Q: The target is a flagellar protein from Planctomycetota, possibly a single domain of it: MIKLTRLGGEPFVLNAELIRYVEANPDTFITLTNGDRIVVQEKTDVVVDRVIEYHQRKNLLPPGFARPDTGEK

The starting binder is a nanobody: QVQLQESGGGLVQAGGSLRLSCAVSGSSIISIYTGWYRQAPGKQREFVASIDTRGEIQYRDSVKGRFTISRDNAKNTVYLQMNSLKPEDTAVYYCNAIRRSEYSPYYDERYWGQGTQVTVSS

Backbone model:
């Protein structure tokens, strides 16, 4: 999960595994795998950095604290 | 559907002022993000000013102190007061609105006006 801000100022959390692509036009649009599209205040490079950080933190969990399934969709 | 109609563009000398108007129909301006963007020939469209759904205002740094975004809720109209205009402010100015779809809270709909030309001569 990554923390983001709707363009209208509302905070939300997004499952980073659901992101299909991120583009600037000129605001940041996040298109999800199900076709949903959300405009956020964060710039594209900030979104990318948060996704990288999410994957890094997920991979640092000690053995035995991993989630019950090993795949995320 | 949300429709946006800009007006108030024109030719003005450097140091002059213009007031742009954006009449909004199909939604209340207090419930949506509204903003002004501009595009000079051969350049990408860029952010100028916005009012979000909380009423928070943001400006592009190069226009702070010179431009003021405002709205008149009774007229459902967004304004851009442009003072101390410079030749580099020459562009087509676009009104923008973003609202959450009534059918999906995770689908944002973006709407643009036709644009109004602002030309600043020296």
């Amino acid at each position: 999960m990554i923390k983001l801000t709707r363009l209208g100022g509302e905070p939300f959390v997004l499952n980073a595994e659901l992101i299909r692509y991120v583009e600037a036009n000129p605001d940041t649009f996040i298109t999800l795998t199900n076709g949903d599209r959300i405009v956020v205040q964060e710039k594209t490079d900030v979104v990318v950095d948060r996704v990288i950080e999410y994957h890094q933190r997920k991979n640092l969990l000690p053995p035995g604290f991993a989630r019950p399934d090993t795949g995320e969709k | 559907q949300v429709q946006l109609q800009e007006s108030g563009g024109g030719l003005v000398q450097a140091g002059g002022s213009l007031r742009l108007s954006c009449a909004v129909s199909g939604s209340s301006i207090i419930s949506i993000y509204t903003g002004w963007y501009r595009q000079a020939p051969g350049k990408q469209r860029e952010f100028v000013a916005s009012i979000d759904t909380r009423g928070e205002i943001q400006y592009r740094d190069s226009v702070k102190g010179r431009f003021t975004i405002s709205r008149d809720n009774a007229k459902n109209t967004v304004y851009l007061q442009m003072n101390s205009l410079k030749p580099e402010d020459t562009a087509v100015y676009y009104c923008n609105a973003i609202r959450r779809s009534e059918y999906s809270p995770y689908y944002d709909e973006r709407y643009w006006g036709q644009g109004t030309q602002v030309t600043v001569s020296s």

Which site is in question?

A: It spans target strand residues Arg6, Gly9, Glu10, Phe12, Phe29 and Gly35 to Val39, and loop residues Leu7, Gly8, Asn25 to Asp27 and Gln41. Numbering is sequential along each chain, with no antibody scheme. All structures and binding effects here are computed, not measured. The starting nanobody has no reliable placement on the target.

Q: The first trial changes the binder by Tyr33Arg + Tyr106Glu. What happens?

A: Computed binding goes down. Charges replace aromatic rings in the binding loops CDR1 and CDR3, and the pose stays uncertain.

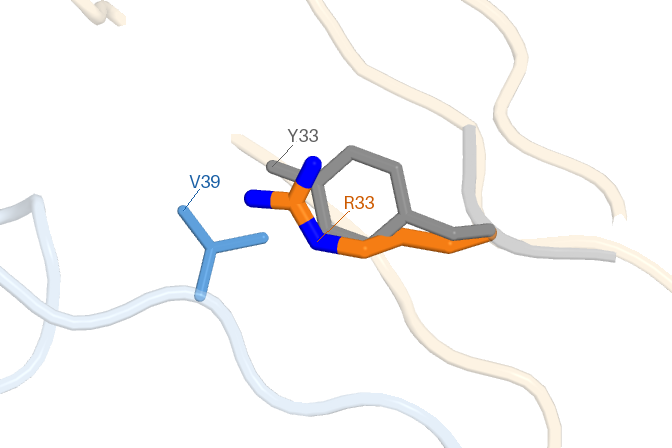
Tyr33Arg near target Val39, with the old side chain gray, the new one orange and target residues blue. Each close-up shows one of several predicted models, with close polar atoms joined by dashes; the discussion ignores those that don't recur across predictions.

Q: What about Tyr107Trp?

A: Predicted binding is weaker. Neither CDR3 ring has dependable contacts that could explain why.

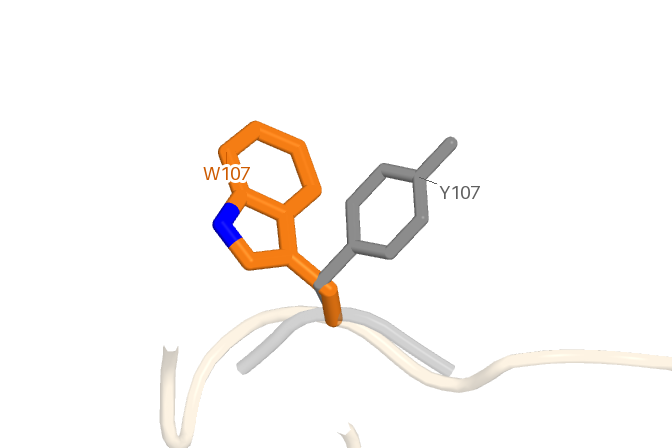
Tyr107Trp, with no target residue close enough to draw.

Q: And Arg100Glu + Tyr107Phe?

A: It underperforms in silico. Reversing a charge and removing a hydroxyl in CDR3 leaves the binder unsettled.

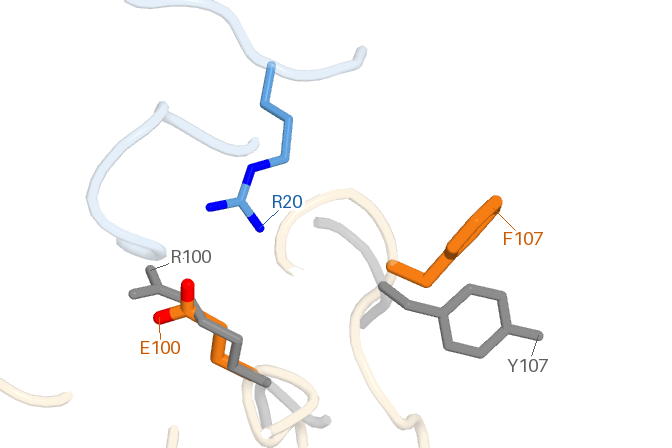
Arg100Glu + Tyr107Phe, with target Arg20.

Q: Asp52Ile + Ser104Asn + Asp108Glu + Arg110Val?

A: This set, spanning CDR2 and CDR3, is predicted to weaken binding. No trustworthy pose emerges to show why.

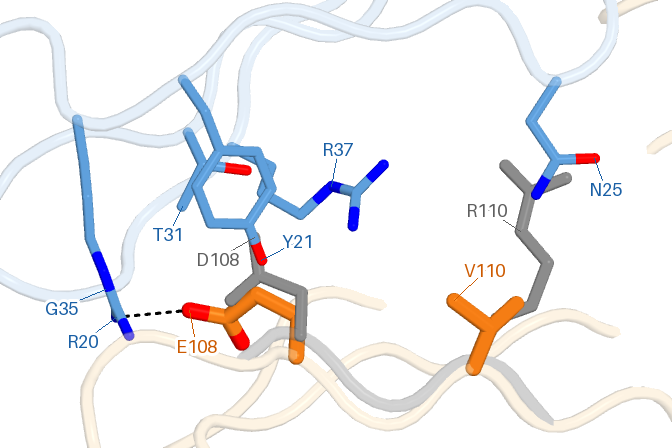
Asp108Glu + Arg110Val, with target Arg20, Tyr21, Asn25 and Arg37.

Q: Tyr33Arg + Ile98Lys + Asp108Ala + Arg110Asn?

A: Computed binding goes down. Charges are redistributed across CDR1 and CDR3 without defining an interface.

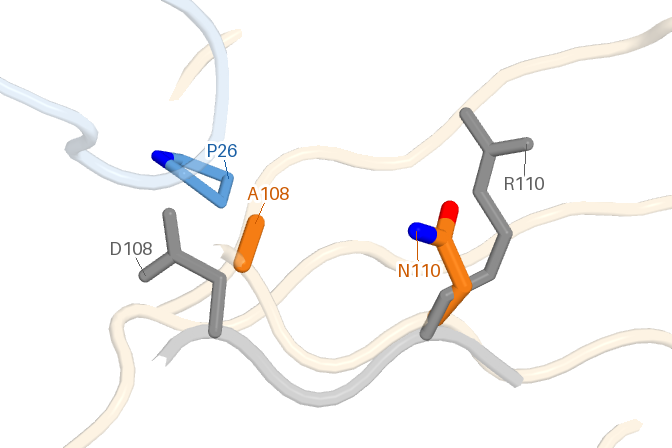
Asp108Ala + Arg110Asn, with target Pro26.

Q: Thr53Ser + Arg54Thr + Arg100Glu + Tyr107Val?

A: Predicted binding is weaker. These smaller CDR2 and CDR3 side chains find no definite placement, so the starting design remains the running best.

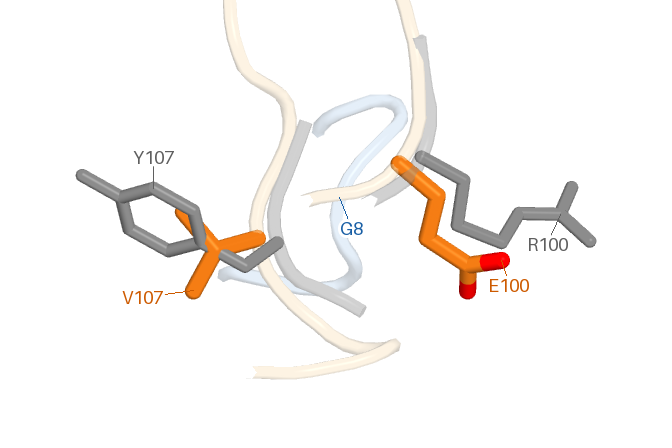
Tyr107Val + Arg100Glu, with target Gly8.

Q: What does Tyr106Trp do?

A: Computed binding goes up, making this the running best. Where tyrosine had no reliable contacts, Trp106 in CDR3 rests against target Arg6, Phe12, Asp36 and Ile38, and its backbone hydrogen-bonds to that of target Arg37. The broader ring probably anchors the loop by covering hydrophobic surface on Phe12 and Ile38.

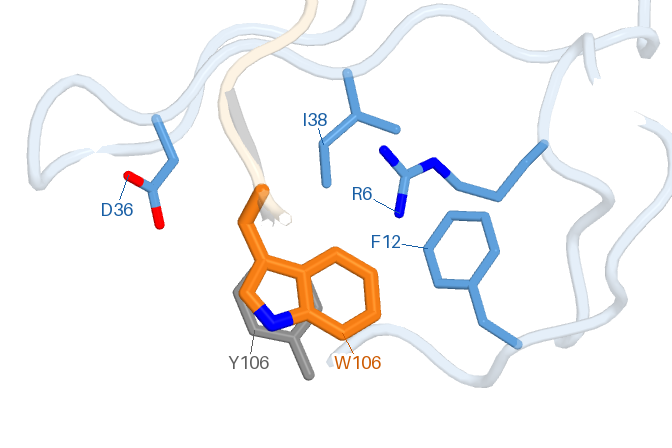
Tyr106Trp, with target Arg6, Phe12, Asp36 and Ile38.

Q: From there, Arg110Tyr?

A: It underperforms in silico. Arg110 in CDR3 forms a salt bridge with target Asp27, hydrogen-bonds to the target's Asn25 backbone and lies against its Phe29. With tyrosine the pose becomes uncertain, perhaps because this design depends on those contacts.

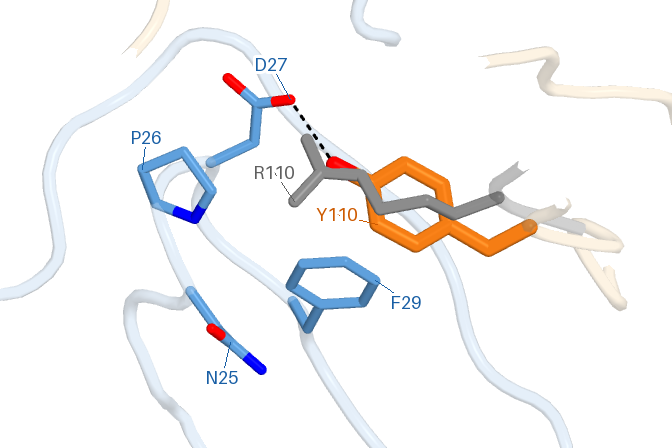
Arg110Tyr, with target Asn25, Pro26, Asp27 and Phe29.

Q: Tyr33Phe + Arg100Tyr + Trp106Arg + Tyr107Lys?

A: Predicted binding is much weaker, and the placement is lost. Beforehand, Tyr33 touches target Leu7, Arg100 pairs with target Glu10, and Tyr107 lies against target Asp36 and Arg37. Swapping the Trp106 anchor for a positive charge near target Arg6 may also hurt, but the effects cannot be separated.

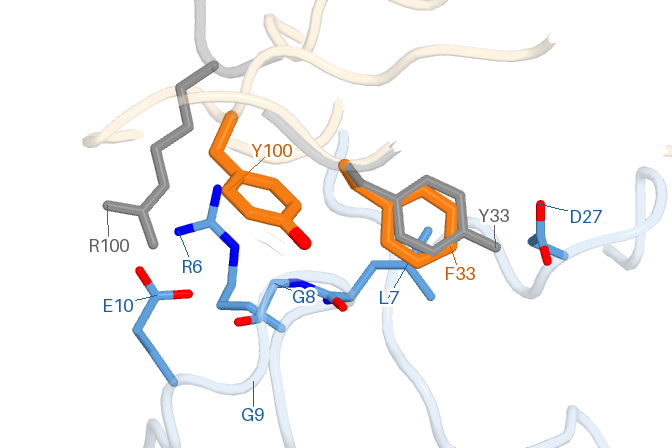
Arg100Tyr + Tyr33Phe, with target Arg6, Leu7, Gly8 and Glu10.

Q: Arg110Trp?

A: Computed binding goes down sharply, with no dependable pose. Tryptophan cannot keep the salt bridge to target Asp27, and its bulk may fit poorly.

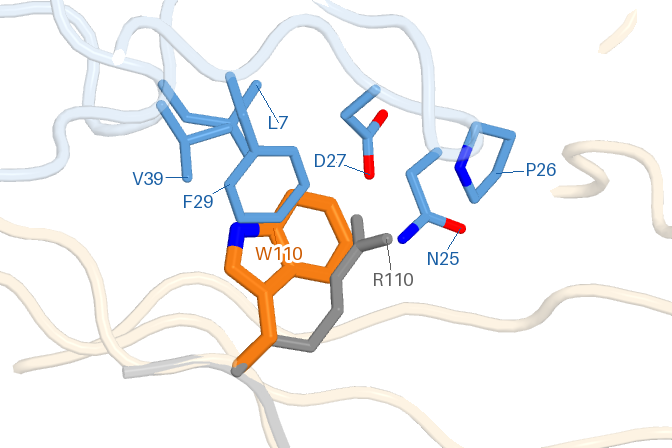
Arg110Trp, with target Asn25, Asp27, Phe29 and Val39.

Q: Asp52Asn + Thr53Arg + Tyr107His + Arg110Tyr?

A: The combination outperforms the running best in silico and replaces it. In CDR2, Asn52 keeps aspartate's contact with target Gly8 and adds a hydrogen bond to its backbone, while Arg53 trades threonine's Gly8 contacts for a salt bridge with target Glu10. His107 stays against target Asp36 and now hydrogen-bonds to the target's Arg37 backbone. Tyr110 hydrogen-bonds to target Asp27 and covers target Phe29 and Val39.

Elsewhere, Tyr33 reaches target Gly8 and Ser104 hydrogen-bonds to target Asp36. Arg54 leaves target Gly9, and Trp106 loses its links to target Asp36 and Arg37. Since Arg110Tyr alone lowers computed binding, its value seems to depend on the accompanying changes, and none earns sole credit.

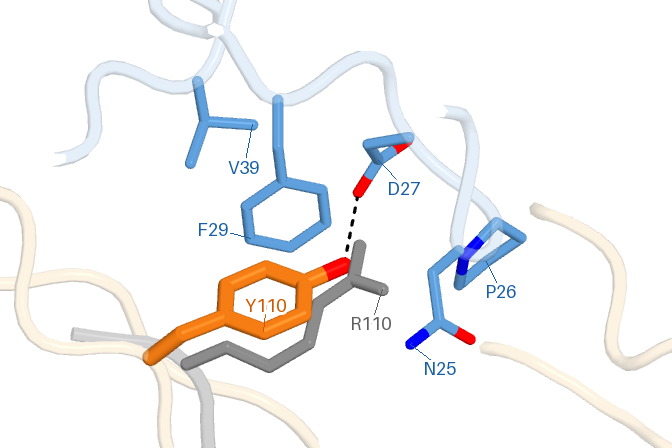
Arg110Tyr, with target Asp27, Phe29 and Val39.

Q: Next, Ser104Leu + Tyr110His?

A: This is predicted to weaken binding greatly, leaving the pose unresolved. Leucine cannot make serine's hydrogen bond to target Asp36, and histidine offers less ring surface for target Phe29 and Val39. Either could matter.

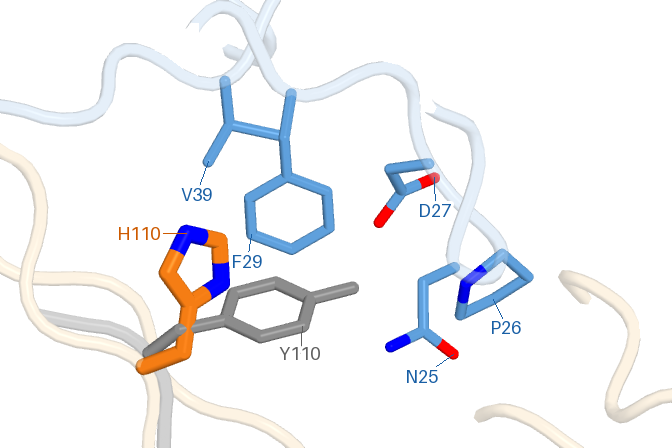
Tyr110His, with target Asp27, Phe29 and Val39.

Q: Tyr33Phe + Arg100His + His107Asn + Asp108Asn?

A: Predicted binding is far weaker, with no settled interface. Asp108 in CDR3 pairs with target Arg6 and hydrogen-bonds to the backbone of target Arg37 and Val39, while Arg100 pairs with target Glu10. Neutralizing both is a plausible cause, though the Tyr33 and His107 contacts are also at stake.

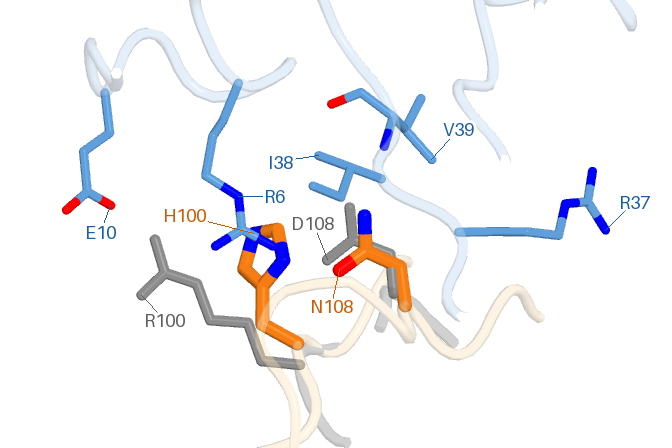
Asp108Asn + Arg100His, with target Arg6, Glu10, Arg37 and Val39.

Q: Tyr110Thr?

A: Computed binding goes down steeply. Threonine still touches target Phe29 but loses the contact with target Val39 and the hydrogen bond to target Asp27. It has a hydroxyl, but apparently lacks tyrosine's reach.

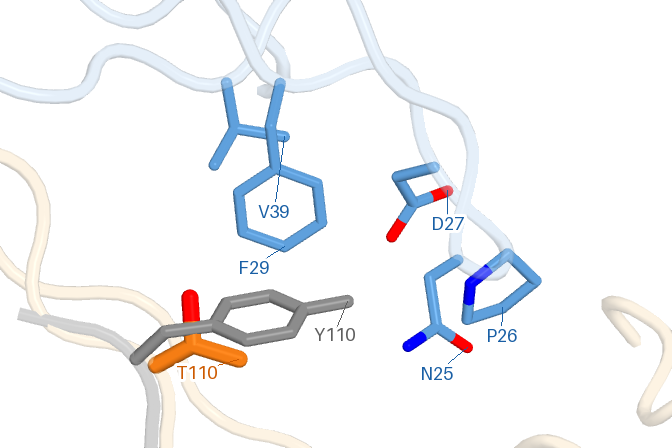
Tyr110Thr, with target Asp27, Phe29 and Val39.

Q: Ile98Val + Tyr103Asp?

A: Predicted binding is stronger, and this CDR3 pair is carried forward. The smaller Val98 keeps isoleucine's contact with target Leu7 but leaves target Val39, and Tyr33 loses target Gly8. Position 103 has no lasting contact before or after, so the contacts do not explain the gain.

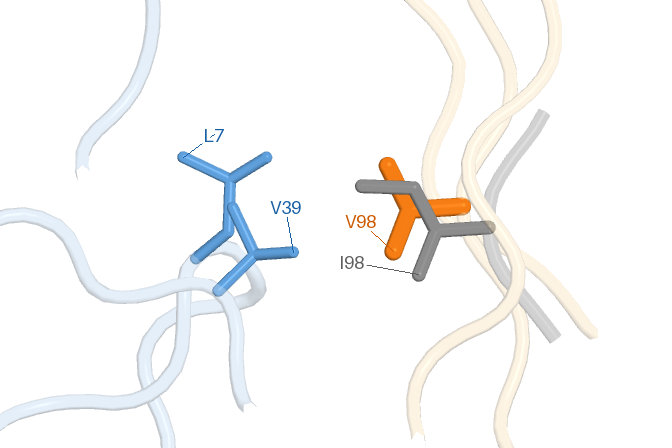
Ile98Val, with target Leu7 and Val39.

Q: Arg53Ser + Tyr110Met?

A: It underperforms badly in silico. Serine gives up the salt bridge to target Glu10. Methionine keeps target Phe29 and Val39 but loses tyrosine's contact with target Pro26 and hydrogen bond to target Asp27. Hydrophobic packing is probably no substitute for those polar links, though their shares are unknown.

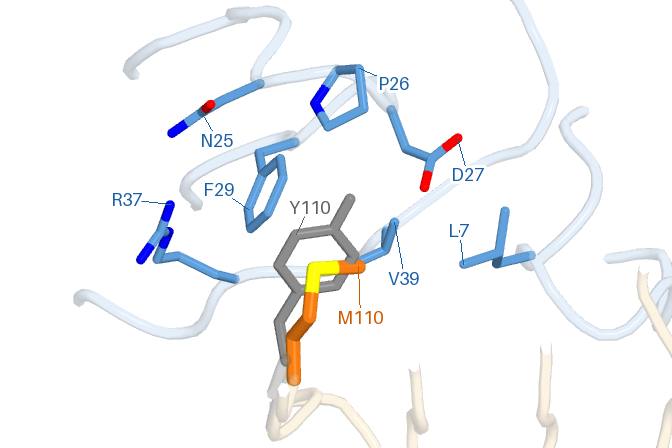
Tyr110Met, with target Pro26, Asp27, Phe29 and Val39.

Q: His107Gln?

A: Computed binding goes down a long way. Like histidine, glutamine lies against target Asp36 and hydrogen-bonds to the target's Arg37 backbone, so the contacts leave the drop unexplained. The ring's rigidity may matter.

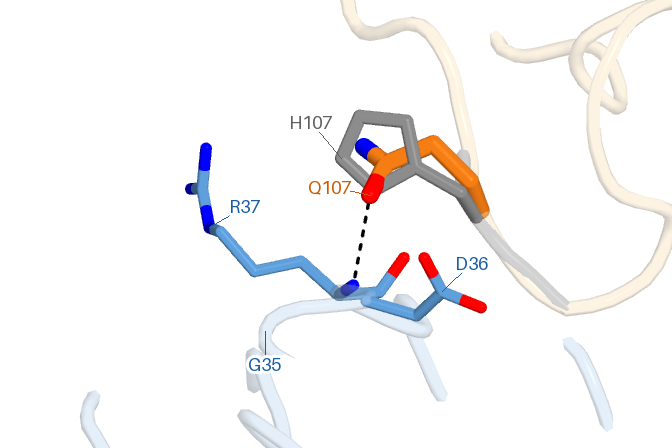
His107Gln, with target Gly35, Asp36 and Arg37.

Q: Tyr33Arg + Asn96Tyr?

A: Predicted binding is much weaker, and the pose turns unreliable. A charge replaces the ring against hydrophobic target Leu7, and a bulky side chain replaces Asn96, which has no persistent target contact at the base of CDR3. Either might unsettle the loops.

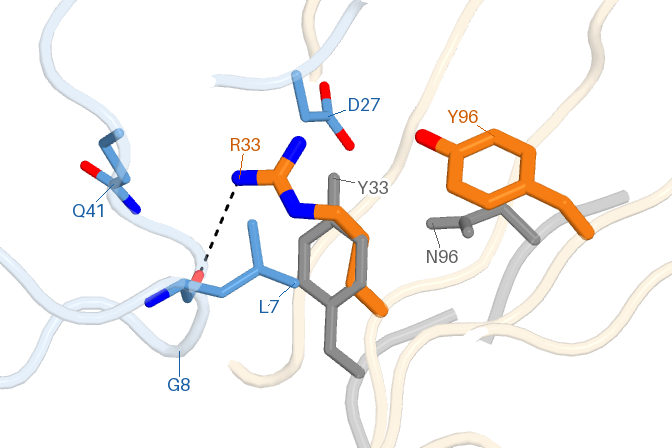
Tyr33Arg + Asn96Tyr, with target Leu7, Gly8, Asp27 and Gln41.

Q: Tyr33Leu + Arg54Lys + Arg100Lys + Asp108Tyr?

A: These are predicted to weaken binding severely, and no clear pose survives. The lysines keep the charge of the arginines that pair with target Glu10, and leucine is hydrophobic enough in principle for target Leu7. Tyr108, however, cannot form a salt bridge with target Arg6, making it a suspect, though untested alone.

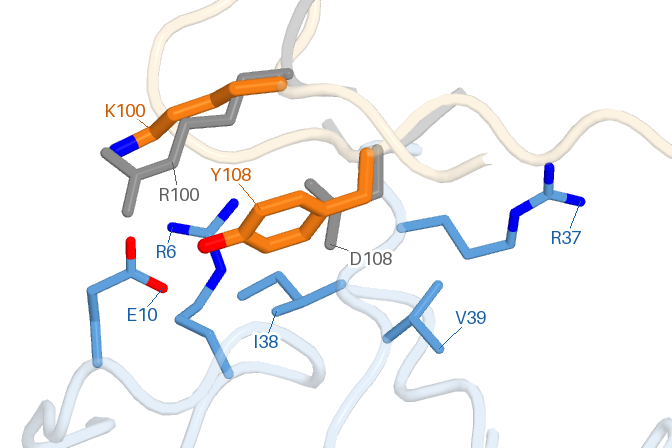
Asp108Tyr + Arg100Lys, with target Arg6, Glu10, Arg37 and Val39.

Q: Which design is best overall?

A: It carries Asp52Asn + Thr53Arg + Ile98Val + Tyr103Asp + Tyr106Trp + Tyr107His + Arg110Tyr. Its predicted binding is far stronger than the start's, and its interface is modelled with confidence.

Its sequence is: QVQLQESGGGLVQAGGSLRLSCAVSGSSIISIYTGWYRQAPGKQREFVASINRRGEIQYRDSVKGRFTISRDNAKNTVYLQMNSLKPEDTAVYYCNAVRRSEDSPWHDEYYWGQGTQVTVSS

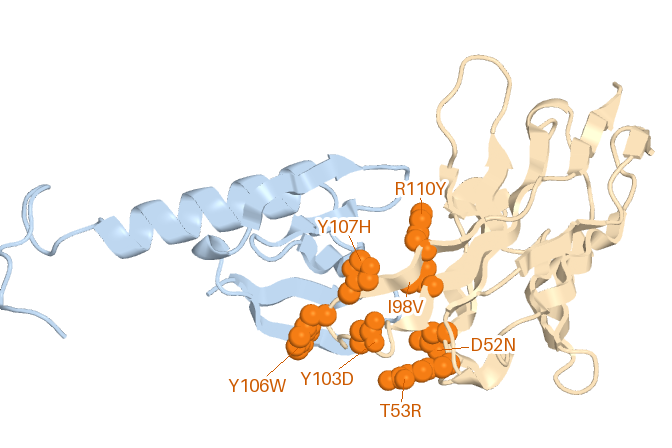
The final complex, with the target pale blue, the binder pale orange and side chains that differ from the start as orange spheres.

Q: What does this target want from a binder?

A: The predictions favor an interface led by CDR3, with aromatic rings on the hydrophobic patches. Trp106, the only change to raise computed binding in isolation, covers target Arg6, Phe12 and Ile38. Tyr110 spans target Pro26, Phe29 and Val39 and hydrogen-bonds to target Asp27, though it is favored only alongside other changes. Tyr33 and Val98 meet target Leu7, and framework Tyr37, Arg45 and Trp112 lie against target Pro26.

They also favor matched charges and hydrogen bonds, on evidence mostly from combined changes. Arg53, Arg54 and Arg100 pair with target Glu10, although Arg100 also sits near the like-charged target Arg6. Acidic Asp108 pairs with that Arg6 and joins His107 in bonding to the backbone of the target's Arg37 to Val39 strand. Small polar Asn52 and Ser104 bond to target Gly8 and Asp36, respectively.

The predictions argue against tryptophan or threonine at binder position 110 and glutamine at 107. Less certainly, they discourage replacing Tyr33 or Trp106, or removing the charges that face target Glu10 and Arg6.